# A minibinder against a bacterial DUF7352 domain-containing protein

Target sequence: MSRAVWKFVLTPKCTISMPEGAELLHVAAQGGEVCLWALVNPERPVETRRFRAFGTGHAIPAGLSLRFVGTALLAGGALVFHVFEERGQ

Starting binder: NKSPVEKLYEMLGNVSPKEFREHRRFLEKYFPDGETSLDQLRSIRKKVKKSDRKTRRIVLALLFMLWLIMEEENPDDDYDDDYDDDYQ

Backbone model:
């Protein structure tokens, strides 16, 4: 089984196509973008996963099934974004 | 009733005066009349991604926050897939 770490660029409310069963590793800022790294098997079929970002102190809508993934610090720490995966439950 | 750009200025008011002036300068360049839309945001982001490293690091971060504020104001918007087939 050949695996690799892939980088995905996120927006605040987005869908991302990933190989099935990807393991989410890290969220960080790179080049002014909020990025997600995941361990993938490139040979697996693609599935769609959903992500939300929220700023510190901002309200999170009720009724979402969210799993925390990580936090990115941008603009020298002036802007902080918390990334969650939204599950279909 | 504050616009998304005005709300962003309020959040930046917690940074040093030097950082605030730098961020404000970029916001005034790209949003001179304070109006925002997702189409405008995407257009500016596309242009900025071709800019120098400093501009990308500052402006992309500001656009991400502005996008977040706009989503908070209109929470029923569809999921964004502007990184669709071209970024996979």
């Amino acid at each position: 089984m050949s695996r690799a770490v892939w980088k995905f660029v996120l927006t605040p409310k987005c869908t991302i196509s990933m190989p099935e069963g990807a393991e989410l590793l890290h969220v960080a800022a790179q080049g002014g973008e909020v990025c997600l790294w995941a361990l993938v098997n490139p040979e697996r079929p693609v599935e769609t996963r959903r992500f939300r970002a929220f700023g510190t102190g901002h309200a999170i809508p009720a009724g979402l099934s969210l799993r925390f993934v990580g936090t990115a610090l941008l603009a020298g720490g002036a802007l902080v974004f918390h990334v969650f995966e939204e599950r279909g439950q | 009733n504050k616009s998304p750009v005005e709300k962003l200025y309020e959040m930046l008011g917690n940074v040093s005066p030097k950082e605030f002036r730098e961020h404000r300068r970029f916001l005034e360049k790209y949003f001179p009349d304070g109006e925002t839309s997702l189409d405008q945001l995407r257009s500016i982001r596309k242009k900025v991604k071709k800019s120098d490293r400093k501009t990308r690091r500052i402006v992309l971060a500001l656009l991400f926050m502005l996008w977040l504020i706009m989503e908070e104001e209109n929470p029923d918007d569809d999921y964004d897939d502007d990184y669709d087939d071209d970024y996979q």

The site on this DUF7352 domain-containing protein is made of β-strands and their connecting loops. The binder's fourth helix lies across a largely nonpolar patch that includes target Pro12, Val34, Leu74, Leu79 and Phe81, and its acidic tail runs beside target Lys13 to Thr15.

All structures and binding changes here are computed, and none is measured. Each candidate makes one replacement in the template, the best design up to that point.

## The tail and the end of helix 4

The first candidate is p.Tyr79Phe. In the binder's tail, Tyr79 rests against target Lys13, Cys14, Thr15 and Arg50 and hydrogen-bonds to Glu86. The predicted binding call is a loss. Phenylalanine keeps those neighbours and also touches Arg52, but cannot bond to Glu86, which suggests that the hydroxyl is useful.

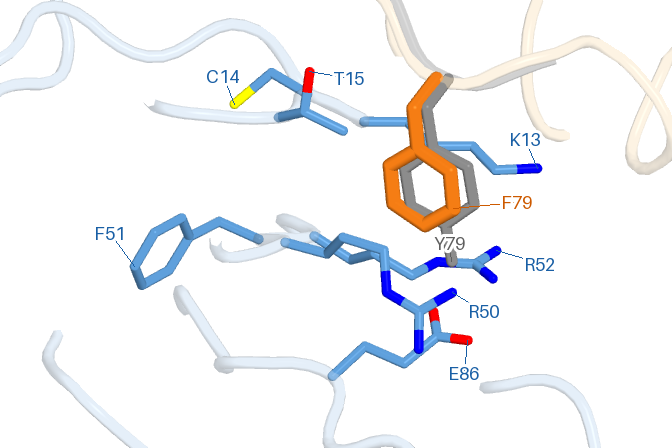
p.Tyr79Phe, with the old side chain in gray, the new one in orange and target residues, including Lys13, Arg50 and Glu86, in blue. Dashes in these pictures mark polar contacts in a single prediction; a bond that most other predictions lack is treated as absent in the text.

The replacement p.Tyr79Gln exchanges the same ring and hydroxyl for a flexible amide. Here is the call: predicted binding is sharply down. Glutamine finds no stable contact, and neighbouring binder Asp80 loses its hydrogen bonds to target Thr11, Lys13 and Thr15. The ring probably holds this stretch of tail against the strand.

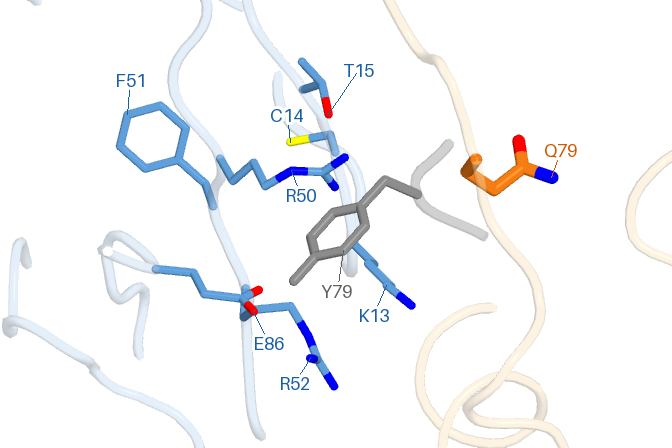
p.Tyr79Gln beside target Lys13, Cys14, Thr15, Arg50 and Glu86.

On helix 4, p.Glu71Ala removes a glutamate that touches target Lys13 and forms a salt bridge with it. The modelled outcome for engagement of the target is essentially no change. Alanine still touches Lys13, so the charge pair appears to add little. The template stays as it is.

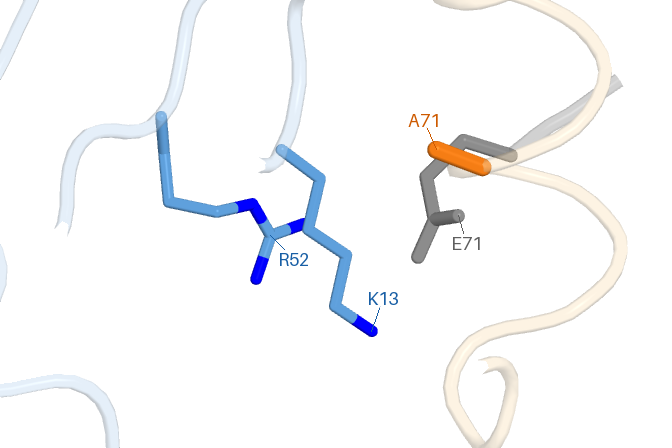
p.Glu71Ala with target Lys13 and Arg52.

Next door, p.Glu72Leu replaces a side chain that lies against target His58 and hydrogen-bonds to it. Against the template, this candidate likely ties on predicted binding. Leucine touches Phe54 and His58, and binder Leu68 now reaches His58 too. Nonpolar contact may offset the missing bond, but Glu72 is retained.

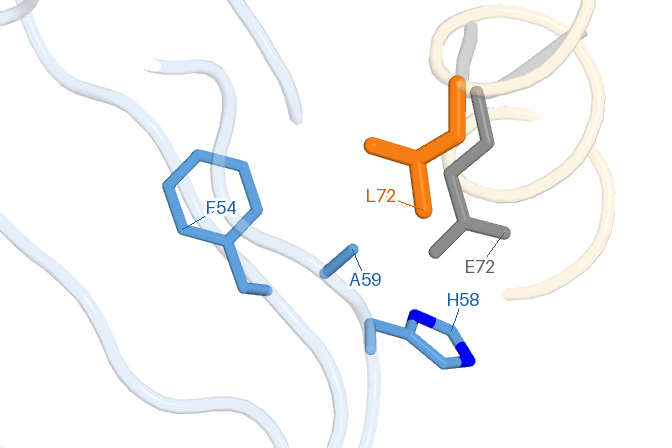
p.Glu72Leu with target Phe54, His58 and Ala59.

Back in the tail, p.Asp80Ser alters a residue that hydrogen-bonds to target Thr11 and pairs through its backbone with Lys13 and Thr15. The variant's affinity is estimated to be lower than the template's. The backbone pairing survives, but the Thr11 bond goes, as does a salt bridge between binder Lys49 and target Glu33. Serine may be too short to reach Thr11.

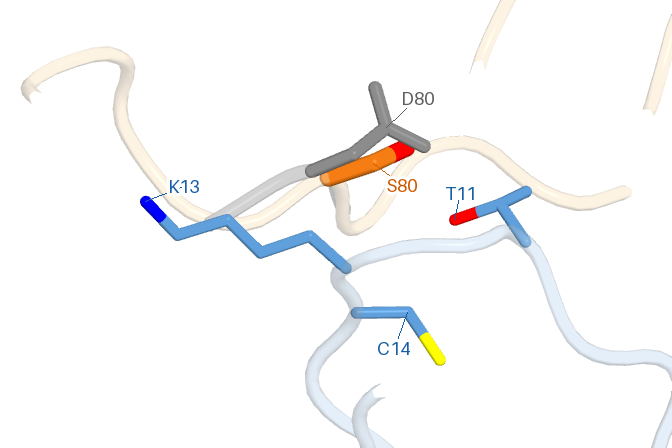
p.Asp80Ser with target Thr11, Lys13 and Cys14.

## Helix 4 beside target Gly32 and Leu74

The replacement p.Ala61Glu lengthens a small helix residue whose only target contact is Leu74. The computed binding call is a gain. Glutamate touches Gly32, Leu74 and Ala75 and hydrogen-bonds to the Ala75 backbone. That added reach plausibly outweighs the loss of the salt bridges from binder Arg45 and Lys49 to target Glu33. This candidate becomes the template.

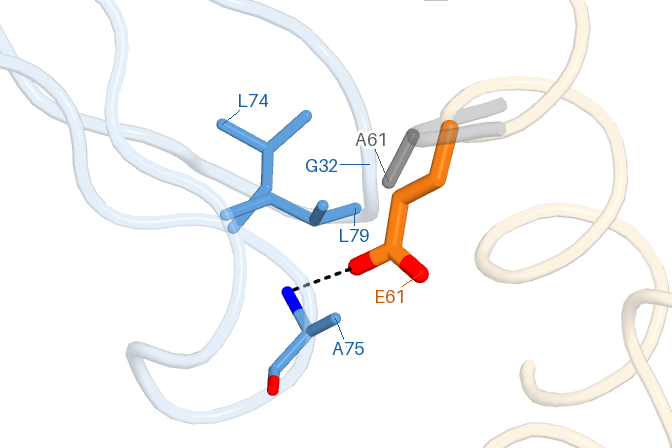
p.Ala61Glu among target Gly32, Leu74, Ala75 and Leu79.

With p.Glu61Asp, the side chain spanning target Gly32, Leu74 and Ala75 keeps its charge and shortens by a methylene. The call here is that predicted binding is far down. Aspartate touches only Leu74, and the tail's backbone bonds to target Lys13 rearrange. The shorter chain apparently cannot deliver its carboxylate to Ala75, and aspartate is also less suited to helices.

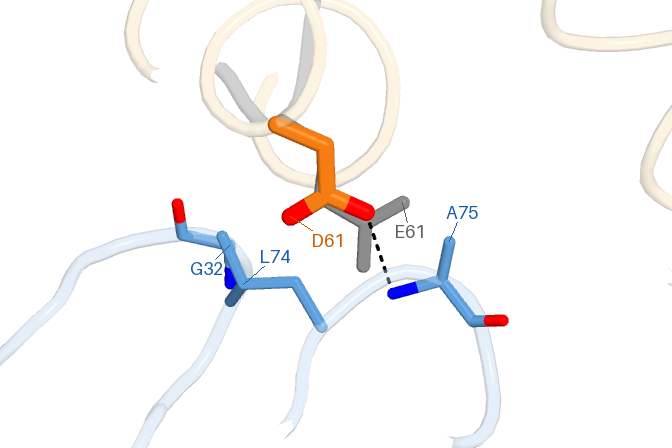
p.Glu61Asp with target Gly32, Leu74 and Ala75.

The candidate p.Glu61Leu puts a nonpolar side chain in place of that glutamate and its bond to Ala75. The expected outcome for target engagement is a large loss. Leucine meets target Leu74 and Leu79 but has no group to accept a hydrogen bond, and binder Asp80 loses its bond to Thr11. Together, these variants suggest that position 61 benefits from both length and a polar tip.

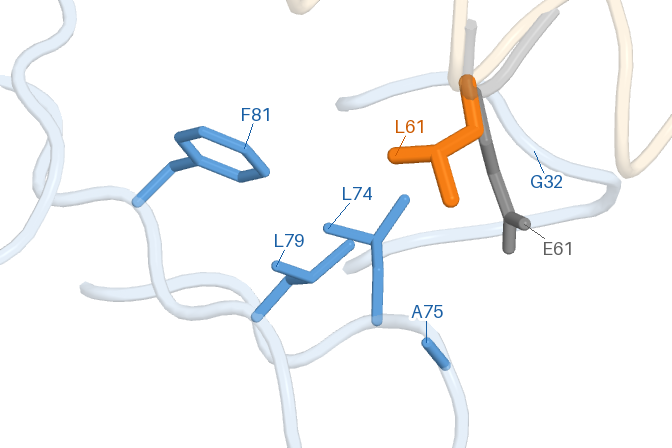
p.Glu61Leu with target Gly32, Leu74, Ala75, Leu79 and Phe81.

One residue earlier, p.Leu60Pro replaces a leucine lying over target Gly32 and Glu33. Against the template, it likely loses on modelled binding. Proline keeps only Gly32, and binder Arg57 leaves target Gly31. Lacking a backbone NH, proline may disturb the helix as well as covering less surface.

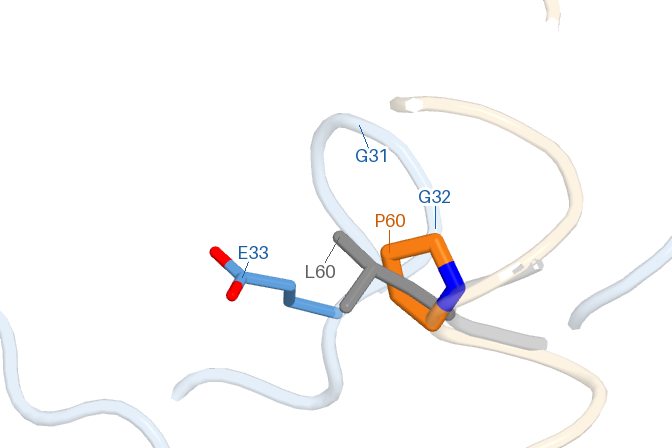
p.Leu60Pro against target Gly31, Gly32 and Glu33.

## Helix 4 beside target Thr11 to Lys13

The replacement p.Glu71Thr returns to a glutamate that, in the current template, forms salt bridges with target Lys13 and Arg52. This variant's affinity is estimated to be higher than the template's. Threonine touches Lys13 without either bridge, and binder Tyr79 gains contact with target Glu86. As with alanine, the charge looks dispensable, though the contacts do not clearly explain threonine's advantage. Thr71 is carried forward.

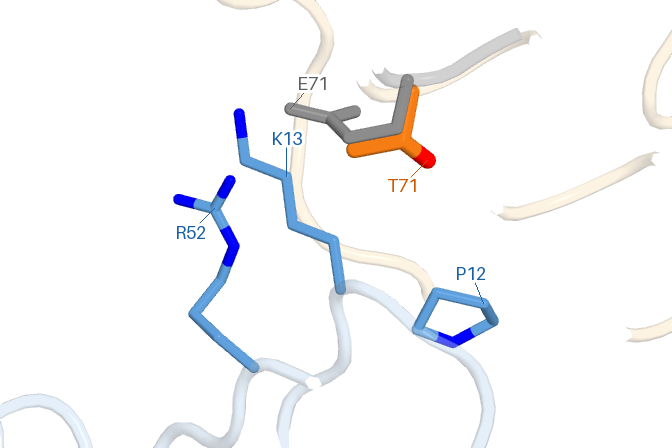
p.Glu71Thr with target Pro12, Lys13 and Arg52.

A helical turn away, p.Trp67His shrinks a ring that sits against target Thr11 and Pro12. The predicted binding call is a gain. Histidine keeps both contacts. Elsewhere, binder Glu61 adds a backbone bond to Gly32, Arg45 recovers its bridge to Glu33 and Glu19 meets Ala75, while the Glu61 side-on contact with Ala75 and the Phe64 contact with Ala53 lapse. The smaller ring may let the binder settle differently. His67 joins the template.

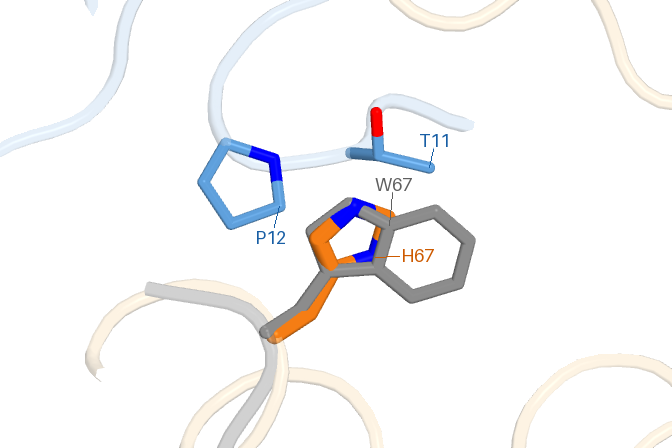
p.Trp67His beside target Thr11 and Pro12.

## The nonpolar patch and its surroundings

In the binder loop after helix 1, p.Val15Glu puts a charge where valine touches target Ala78 and Leu79. Here is the call: computed binding is down. Glutamate makes no lasting contact, and binder Phe20 takes over those partners. A carboxylate probably fits poorly against this nonpolar surface.

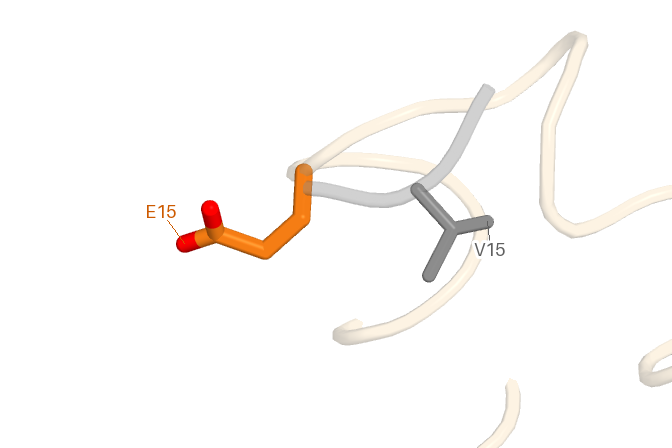
p.Val15Glu, with the old binder laid onto the new pose and no target residue close enough to be drawn.

In the middle of helix 4, p.Phe64Ile replaces a ring in contact with target Thr11, Pro12, Val34 and Phe81. The modelled outcome for target engagement is a large loss. Isoleucine keeps only Pro12 and Phe81, and binder Glu61 loses its backbone bond to Gly32. A short, β-branched side chain seems unable to fill the ring's space.

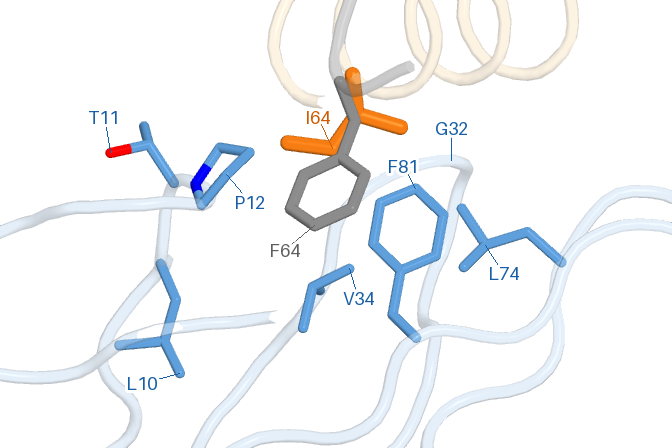
p.Phe64Ile among target Thr11, Pro12, Val34, Leu74 and Phe81.

The candidate p.Phe64Val puts a still smaller side chain in place of the ring between target Pro12, Val34 and Phe81. Against the template, it likely loses on predicted binding by a wide margin. Valine touches only Leu74 and Phe81, and the Glu61 backbone bond to Gly32 again disappears. Hydrophobicity alone appears insufficient here.

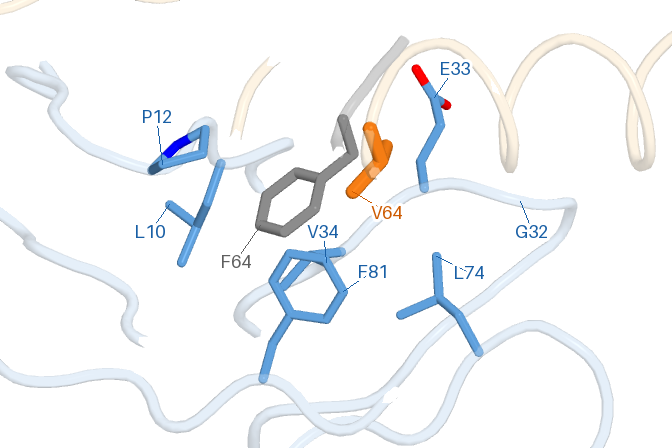
p.Phe64Val among target Pro12, Val34, Leu74 and Phe81.

Out along the tail, p.Asp82Ser changes a residue that pairs with the target Thr15 backbone, touches Ile16 and hydrogen-bonds to the Ser17 backbone. Its affinity is estimated to be close to the template's. Serine loses only the Ser17 bond, which therefore seems to contribute little. Asp82 stays.

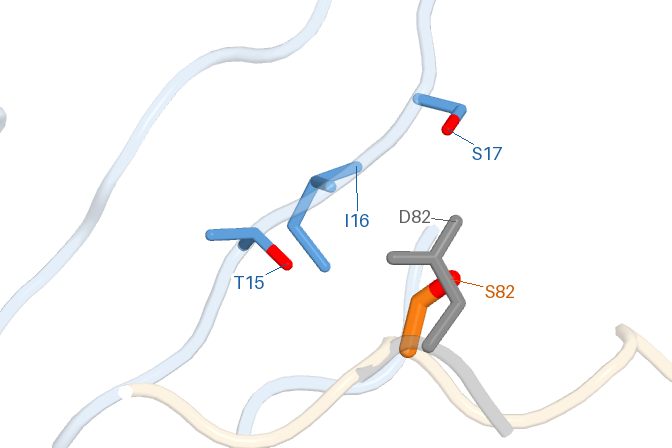
p.Asp82Ser along target Thr15, Ile16 and Ser17.

On helix 2, p.Glu19Tyr swaps a glutamate resting against target Ala75 for an aromatic residue. The computed binding call is a loss. Tyrosine only grazes Ala75, although binder Asp86 and Tyr87 pick up target Val9 and Phe8, respectively. The ring may find little to lie against on this loop, but the contacts leave the cause uncertain.

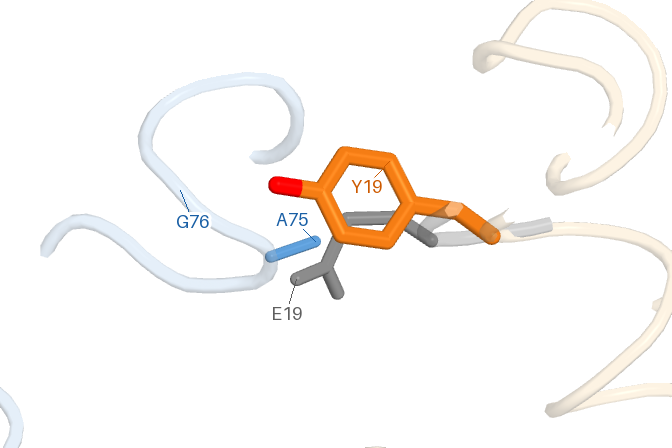
p.Glu19Tyr near target Ala75 and Gly76.

The replacement p.Phe64Met offers a long, flexible side chain where the ring meets target Thr11, Pro12, Val34 and Phe81. The call for this candidate is that predicted binding is down. Methionine touches Val34, Leu74 and Phe81 but misses Thr11 and Pro12. It preserves the Glu61 backbone bond to Gly32, which may explain why it costs less than isoleucine or valine. Phe64 remains.

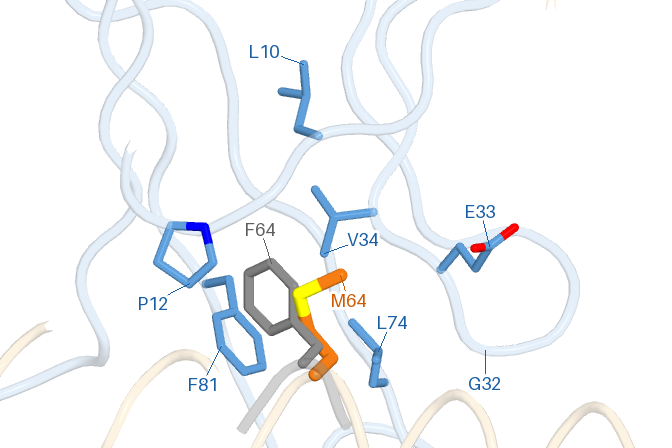
p.Phe64Met among target Pro12, Val34, Leu74 and Phe81.

## The whole interface

The best design combines p.Ala61Glu, p.Trp67His and p.Glu71Thr. It is predicted to bind far better than the starting binder, with a confidently modelled interface.

Final binder: NKSPVEKLYEMLGNVSPKEFREHRRFLEKYFPDGETSLDQLRSIRKKVKKSDRKTRRIVLELLFMLHLIMTEENPDDDYDDDYDDDYQ

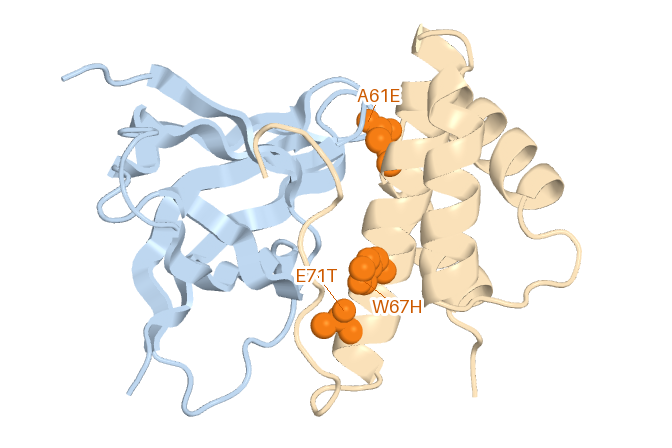
The final complex, with the target in pale blue, the binder in pale orange and side chains that differ from the start as orange spheres.

The predictions favor a binder built around positions 61, 64 and 79. Position 64 does best with phenylalanine spanning target Pro12, Val34 and Phe81. Position 61 favors glutamate, long and polar enough to bond to the target Ala75 backbone. Position 79 favors tyrosine, with its ring along target Lys13 to Thr15 and its hydroxyl at Glu86.

Around these, the models prefer binder Asp80 for its bond to target Thr11, nonpolar Val15 and Leu60, and the more compact His67 and Thr71. The salt bridges from position 71 appear unnecessary, and positions 72 and 82 tolerate leucine and serine, respectively.

The predictions argue against aliphatic side chains at 64, aspartate or leucine at 61, and removing either the ring or the hydroxyl at 79. They also disfavor proline at 60, glutamate at 15, tyrosine at 19 and serine at 80.